# A nanobody against RelE, one side chain at a time

The target was the addiction module toxin RelE from Atribacter laminatus.

Target sequence: MCYIIGEPLMKIVFFPSEIRPNSRKYVEDKLSNISKKYPKFISLFEEIIHNLGKDYGREQFKIYQKIETITNLGDGLWELRCPKQSKSAVLRVYFAFSNLENNKIVLLDCEVKTDRKAKTRNAKKRLIEYRRWEEEEI

Starting nanobody: EVQLVESGGGLVQAGESLRLSCAASGSTFFIKEMGWYRQPPGKQREGVAAINDEGSTTYAESVKGRFAISKANAKNTVYLQMNSLRPEDTAVYYCKVKTLFFDYWGQGTQVTVSS

Co-folded model of the target and the binder:
């Protein structure tokens, strides 16, 4: 499920906190470590998320898709890129929409890379696990 | 990029109460803790009270039982109720917000407690 109605982004969770609340906070820690080395990338990420949380977040999401800041990678996986295009490093944040709650996203992985090819294997494996967990919660 | 606006400071007599407010705006999804620090005249800034995103609170020993921190989540606003004020509570009070990534500080609001 994705933004279909004009409601803003309501909630962000980090894999695997809902599945394993006592596990190490891998995605949170990785983003926090990135903020120490690349604070401008994280500031842009925060701004994008803030804009998605406004009353007009659906329209903002569509704009981000059109300019390729946010990309549908298929099979429920999405990518957010910060900063906008440069010849240097780019932060990529991989996420999915919740099947249980409207306008909630789970952050699955992130990376800072200089090449254009996304490294999505880990995020895809985590999404499969997350979807299995969601089916059991029904 | 979190912006913080404090209000509610002023001049009061000992034994009176004040309520401070701090409203956070901007990138608020990643806020983990909101709280208050104070800097008495000629002294170092010190922690007063904090509330985390689960609602758990902490207090400096010198204010326990007199001060109460609370949060209005829908408004991203934290409040400090300061009861039974003493002259030694005189300070500039600063709002502080900790996010997953960065710390943010307000500009401060003066509280003066006279005898």
């Amino acid at each position: 499920m994705c933004y279909i109605i004009g409601e803003p982004l309501m909630k962000i969770v980090f894999f695997p906190s809902e599945i394993r609340p006592n596990s190490r906070k891998y995605v949170e820690d990785k983003l926090s470590n990135i903020s120490k080395k690349y604070p401008k990338f994280i500031s842009l990420f925060e701004e994008i998320i803030h804009n998605l949380g406004k009353d007009y977040g659906r329209e903002q999401f569509k704009i981000y898709q059109k300019i390729e800041t946010i990309t549908n990678l298929g099979d429920g996986l999405w990518e957010l890129r910060c900063p906008k295009q440069s010849k240097s490093a780019v932060l990529r944040v991989y996420f999915a929409f919740s099947n249980l709650e409207n306008n909630k996203i789970v952050l699955l992985d992130c990376e800072v890379k200089t090449d254009r090819k996304a490294k999505t294997r880990n995020a895809k494996k985590r999404l499969i696990e997350y979807r299995r967990w969601e089916e059991e919660e029904i | 990029e979190v912006q913080l606006v404090e209000s509610g400071g002023g001049l009061v007599q000992a034994g009176e109460s004040l309520r401070l407010s701090c409203a956070a705006s901007g990138s608020t999804f990643f806020i983990k803790e909101m709280g208050w620090y104070r800097q008495p005249p000629g002294k170092q800034r010190e922690g007063v009270a904090a509330i985390n995103d689960e609602g758990s609170t902490t207090y400096a020993e010198s204010v326990k039982g007199r001060f109460a921190i609370s949060k209005a989540n829908a408004k991203n606003t934290v409040y400090l109720q300061m009861n039974s004020l003493r002259p030694e509570d005189t300070a500039v009070y600063y709002c502080k917000v900790k996010t997953l990534f960065f710390d943010y500080w307000g500009q401060g609001t003066q509280v003066t407690v006279s005898s």

All structures, and all gains, losses and neutral effects described here, were computed rather than measured. Residues are numbered sequentially along each chain, without an antibody numbering scheme.

The nanobody began with two loops against RelE. In CDR1, Phe29 and Phe30 covered a mostly hydrophobic patch around the target's Ile12 and Ile49. In CDR3, Leu100, Phe101 and Phe102 lay along the target's helices between Glu28 and Glu46. Each change below is in the nanobody.

## 1. Leu100→Lys

Leu100 in CDR3 touched RelE's Phe14, Glu28 and Ser32. With lysine, predicted affinity fell sharply. No reliable binding arrangement emerged, perhaps because a charge beside Phe14 cost more than nearby Glu28 could repay.

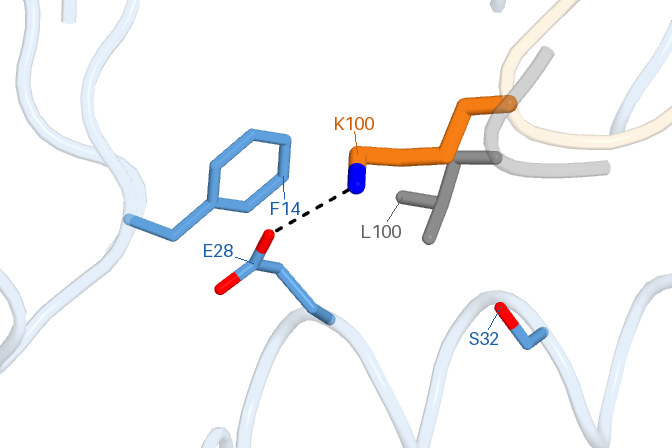
Leu100→Lys near Phe14, Glu28 and Ser32, with the old side chain gray, the new one orange and target residues blue. Here and below, any dashes link polar atoms that lie close in one sampled model; a bond that most other predictions lack is treated as absent in the text.

## 2. Phe101→Asn

Phe101 rested against the target's Leu31, Ser35, Ile42, Phe45 and Glu46. Asparagine was predicted to be tolerated, with little difference from the start, and was not kept. The nanobody sat differently, with Asn101 hydrogen-bonding to RelE's Ser43 and, through its backbone, Glu46. These bonds may have offset the lost hydrophobic contact.

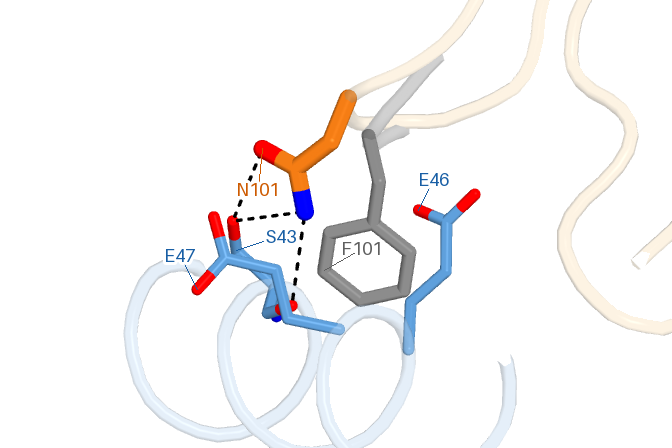
Phe101→Asn near target Ser43, Glu46 and Glu47, with the old binder laid onto the new pose.

## 3. Ser27→Glu

Ser27 in CDR1 lay against RelE's Glu46. The mutant was a poorer predicted binder. Glu27 touched the target's Glu46 and His50 but brought its negative charge close to both Glu46 and Glu47, making repulsion the likely cause.

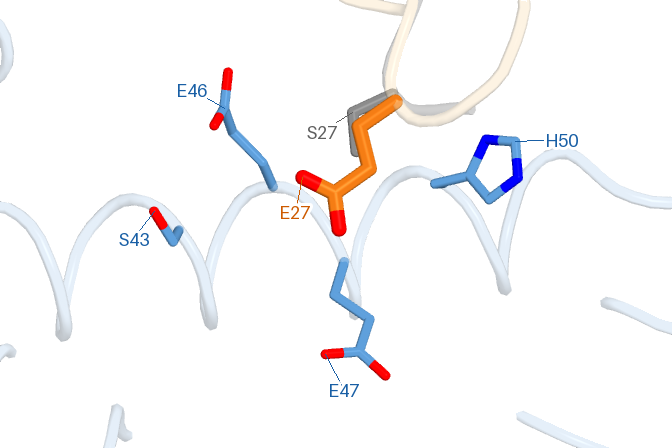
Ser27→Glu beside target Ser43, Glu46, Glu47 and His50.

## 4. Phe30→Ile

Phe30 nestled among RelE's Ile12, Phe14, Phe45 and Ile49. Predicted binding was much weaker with isoleucine, and the complex could not be modelled with confidence. The shorter, branched side chain probably could not fill the ring's space.

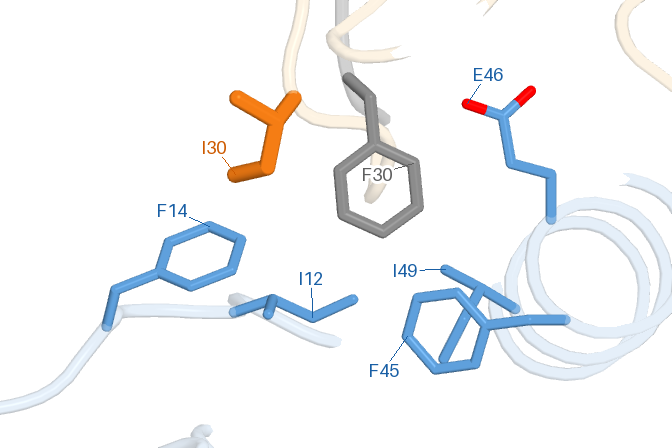
Phe30→Ile among target Ile12, Phe14, Phe45, Glu46 and Ile49.

## 5. Phe30→Leu

Leucine, which branches farther from the backbone, replaced the same ring in that hydrophobic patch. Predicted affinity was again far lower, and the placement uncertain. Together, the two mutants suggested that this site needed aromatic size and shape as well as hydrophobicity.

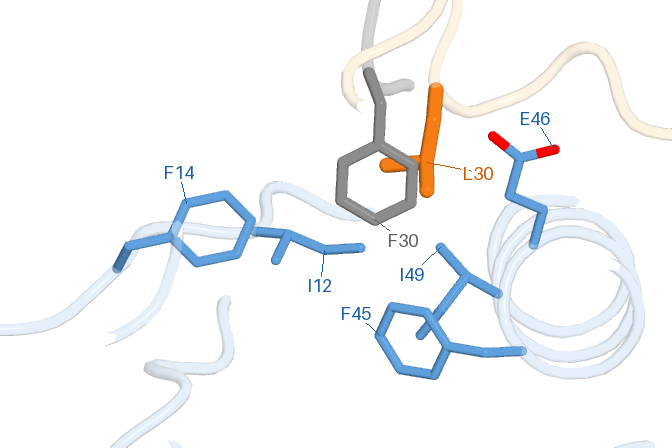
Phe30→Leu among target Ile12, Phe14, Phe45, Glu46 and Ile49.

## 6. Lys32→Tyr

Lys32 in CDR1 formed a salt bridge with RelE's Glu28. Tyrosine was predicted to be very damaging, leaving no dependable model of the complex. Either the missing charge or the bulky ring could have been responsible.

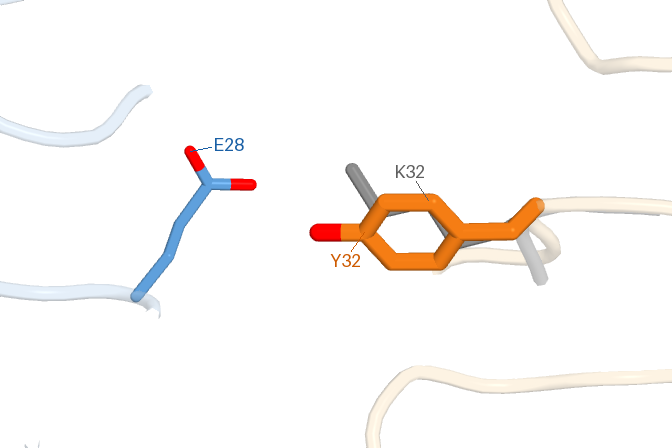
Lys32→Tyr near target Glu28, with the mutant laid onto the earlier pose.

## 7. Phe101→Arg

Arginine replaced the ring that contacted RelE's Leu31, Ile42 and Phe45. Predicted affinity dropped steeply, and no convincing orientation was found. A long, charged side chain presumably suited neither this hydrophobic site nor the alternative arrangement seen with small, neutral asparagine.

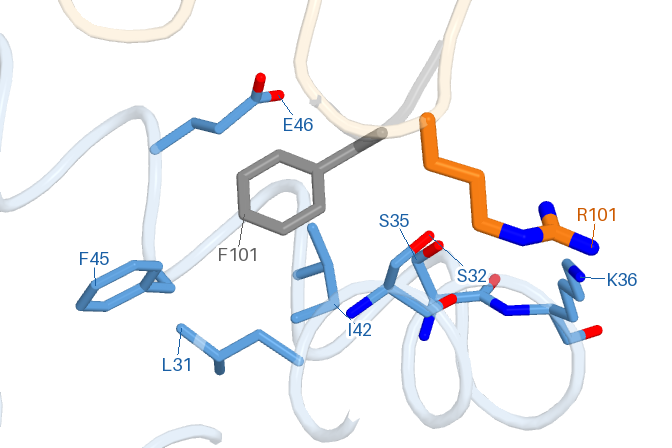
Phe101→Arg near target Leu31, Ile42, Phe45 and Glu46, with the mutant laid onto the earlier pose.

## 8. Phe102→Met

Phe102 touched the target's Pro39, Ile42 and Glu46. Methionine gave weaker predicted binding. It kept the first two contacts but exchanged Glu46 for Ser43. Despite some gains elsewhere, the nanobody lost Lys32's salt bridge and Phe30's contact with RelE's Ile12, which may explain the decline.

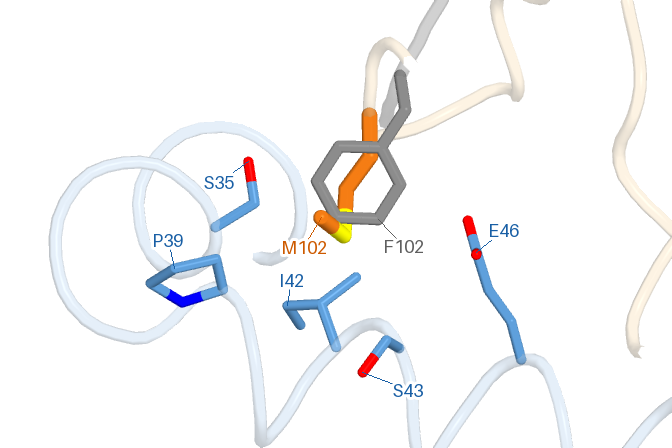
Phe102→Met near target Pro39, Ile42, Ser43 and Glu46.

## 9. Phe102→Arg

Arginine took the place of the same ring beside RelE's Pro39, Ile42 and Glu46. Predicted affinity rose, making this the best design so far. Arg102 formed a salt bridge with Glu46, so a positive charge apparently suited this acidic neighbor better than a ring did.

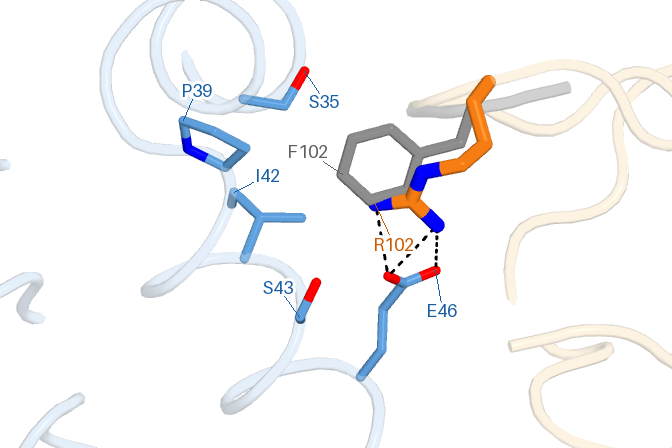
Phe102→Arg near target Pro39, Ile42, Ser43 and Glu46.

## 10. Arg102→Gln

Glutamine replaced the arginine now paired with RelE's Glu46. Predicted affinity was lower, so Arg102 stayed. Gln102 touched the target's Ser35, Pro39 and Ile42 and hydrogen-bonded to Ser43 and the Pro39 backbone, but Phe29 lost several contacts. Neutral hydrogen bonds seemed an incomplete substitute for the charge.

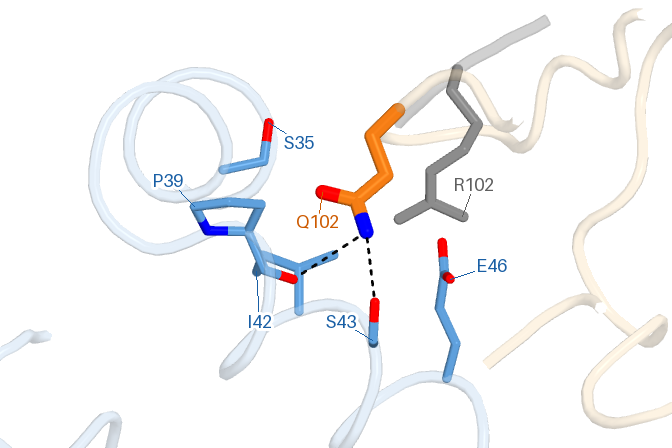
Arg102→Gln near target Ser35, Pro39, Ile42, Ser43 and Glu46.

## 11. Gly26→Ile

Gly26 in CDR1 made a backbone hydrogen bond to RelE's His50. The mutant was a better predicted binder and became the best design so far. Ile26 leaned against the target's Glu46, while framework residues Glu1 and Val2 gained contacts with Lys40, Ser43 and Glu47. This resettling may have outweighed the loss of Lys32's salt bridge and of Phe29's contacts with RelE's Ile49 and Gly53.

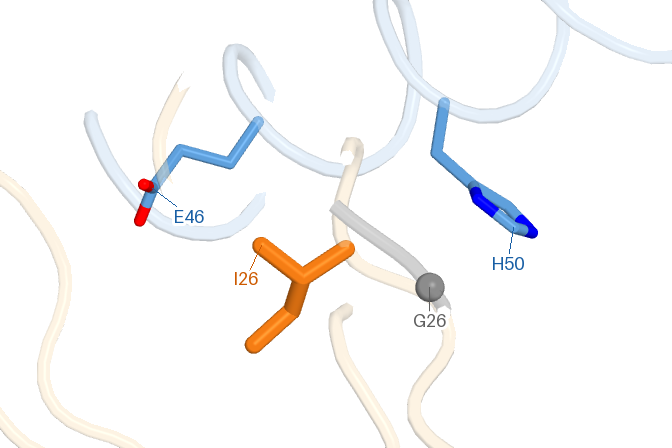
Gly26→Ile beside target Glu46 and His50.

## 12. Ser27→Gly

Ser27 now touched RelE's Ile49. With glycine, predicted binding was far weaker. Gly27 made a backbone hydrogen bond to the target's His50, but Phe30 lost touch with Ile12. Extra loop flexibility may have unsettled that ring.

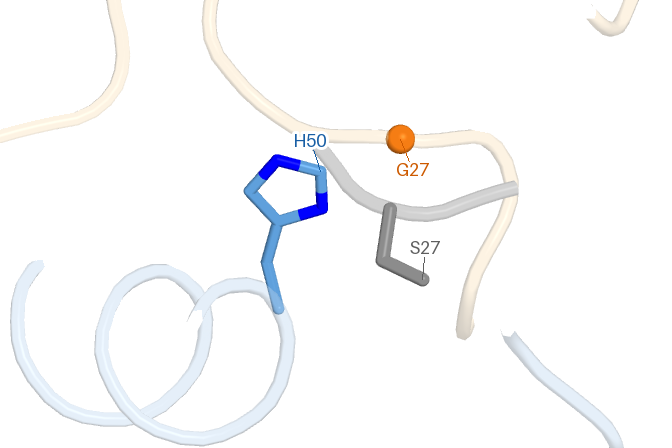
Ser27→Gly near target His50, with the old binder laid onto the new pose.

## 13. Phe29→Tyr

Phe29 lay against the target's Met10, Lys11 and Ile12. Tyrosine was predicted to be advantageous and joined Arg102 and Ile26 in the best design so far. Tyr29 kept the Lys11 and Ile12 contacts, with no hydrogen bond seen from its hydroxyl. Small shifts elsewhere brought Glu1 against RelE's Ser43 and Phe101 against Ser32, but the contacts did not clearly explain the gain.

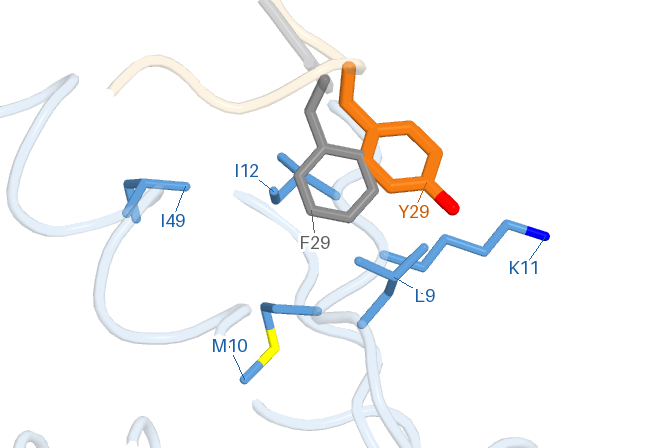
Phe29→Tyr near target Met10, Lys11, Ile12 and Ile49.

## 14. Leu100→Tyr

Leu100 by now touched only RelE's Phe14. Predicted affinity fell a long way with tyrosine. The ring still met Phe14, but Glu1 lost its salt bridge to the target's Lys40, and Arg102 its contact with Pro39. Like lysine, tyrosine is longer and more polar than leucine, and may have fitted poorly.

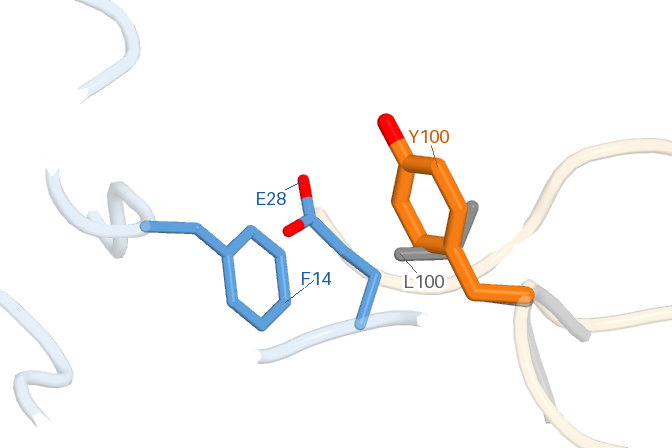
Leu100→Tyr beside target Phe14 and Glu28.

## 15. Tyr104→Ser

Tyr104 in CDR3 rested on RelE's Ser43 and Glu46, hydrogen-bonding to the latter. The mutant was a much poorer predicted binder. Ser104 made no lasting contact, probably being too short. The nanobody shifted, regaining Lys32's salt bridge but losing Glu1's hold on the target's Lys40 and Ser43.

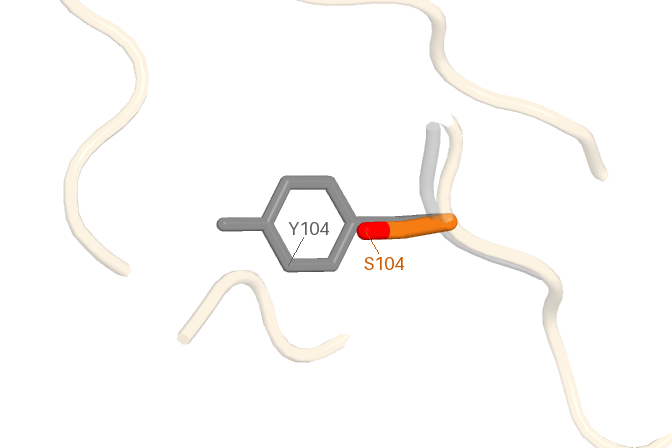
Tyr104→Ser, with the old binder laid onto the new pose and no target residue close enough to draw.

## The final design

The best design overall carried Gly26→Ile + Phe29→Tyr + Phe102→Arg. Its predicted affinity was far higher than at the start, and its interface was modelled with confidence.

Final nanobody: EVQLVESGGGLVQAGESLRLSCAASISTYFIKEMGWYRQPPGKQREGVAAINDEGSTTYAESVKGRFAISKANAKNTVYLQMNSLRPEDTAVYYCKVKTLFRDYWGQGTQVTVSS

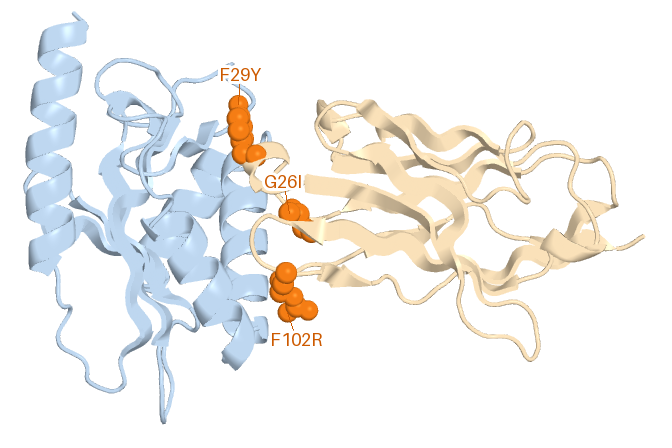
The final complex, with RelE pale blue, the nanobody pale orange and the changed side chains as orange spheres.

## What RelE wants from a binder

The predictions favored a hydrophobic core in which the binder's Phe30 and Phe101 both met the target's Phe14 and Phe45, with compact Leu100 alongside and Tyr29 over RelE's Lys11 and Ile12. Position 101 also accepted asparagine, though in a different pose.

Around the target's Glu46, they favored hydrogen-bond donors and positive charge: Tyr104 and Thr99 bonded to it, and arginine did best at 102. In the final model, however, Arg102 touched RelE's Pro39 and Ile42 and bonded to the Pro39 backbone, so its salt bridge may be dispensable. Isoleucine was preferred to glycine at 26, possibly indirectly, since it ended without a steady contact while Glu1 and Val2 engaged the target's helix.

The predictions argued against aliphatic replacements for Phe30, positive charge at 100 or 101, tyrosine at 32 or 100, glutamate or glycine at 27, and shortening Tyr104 to serine.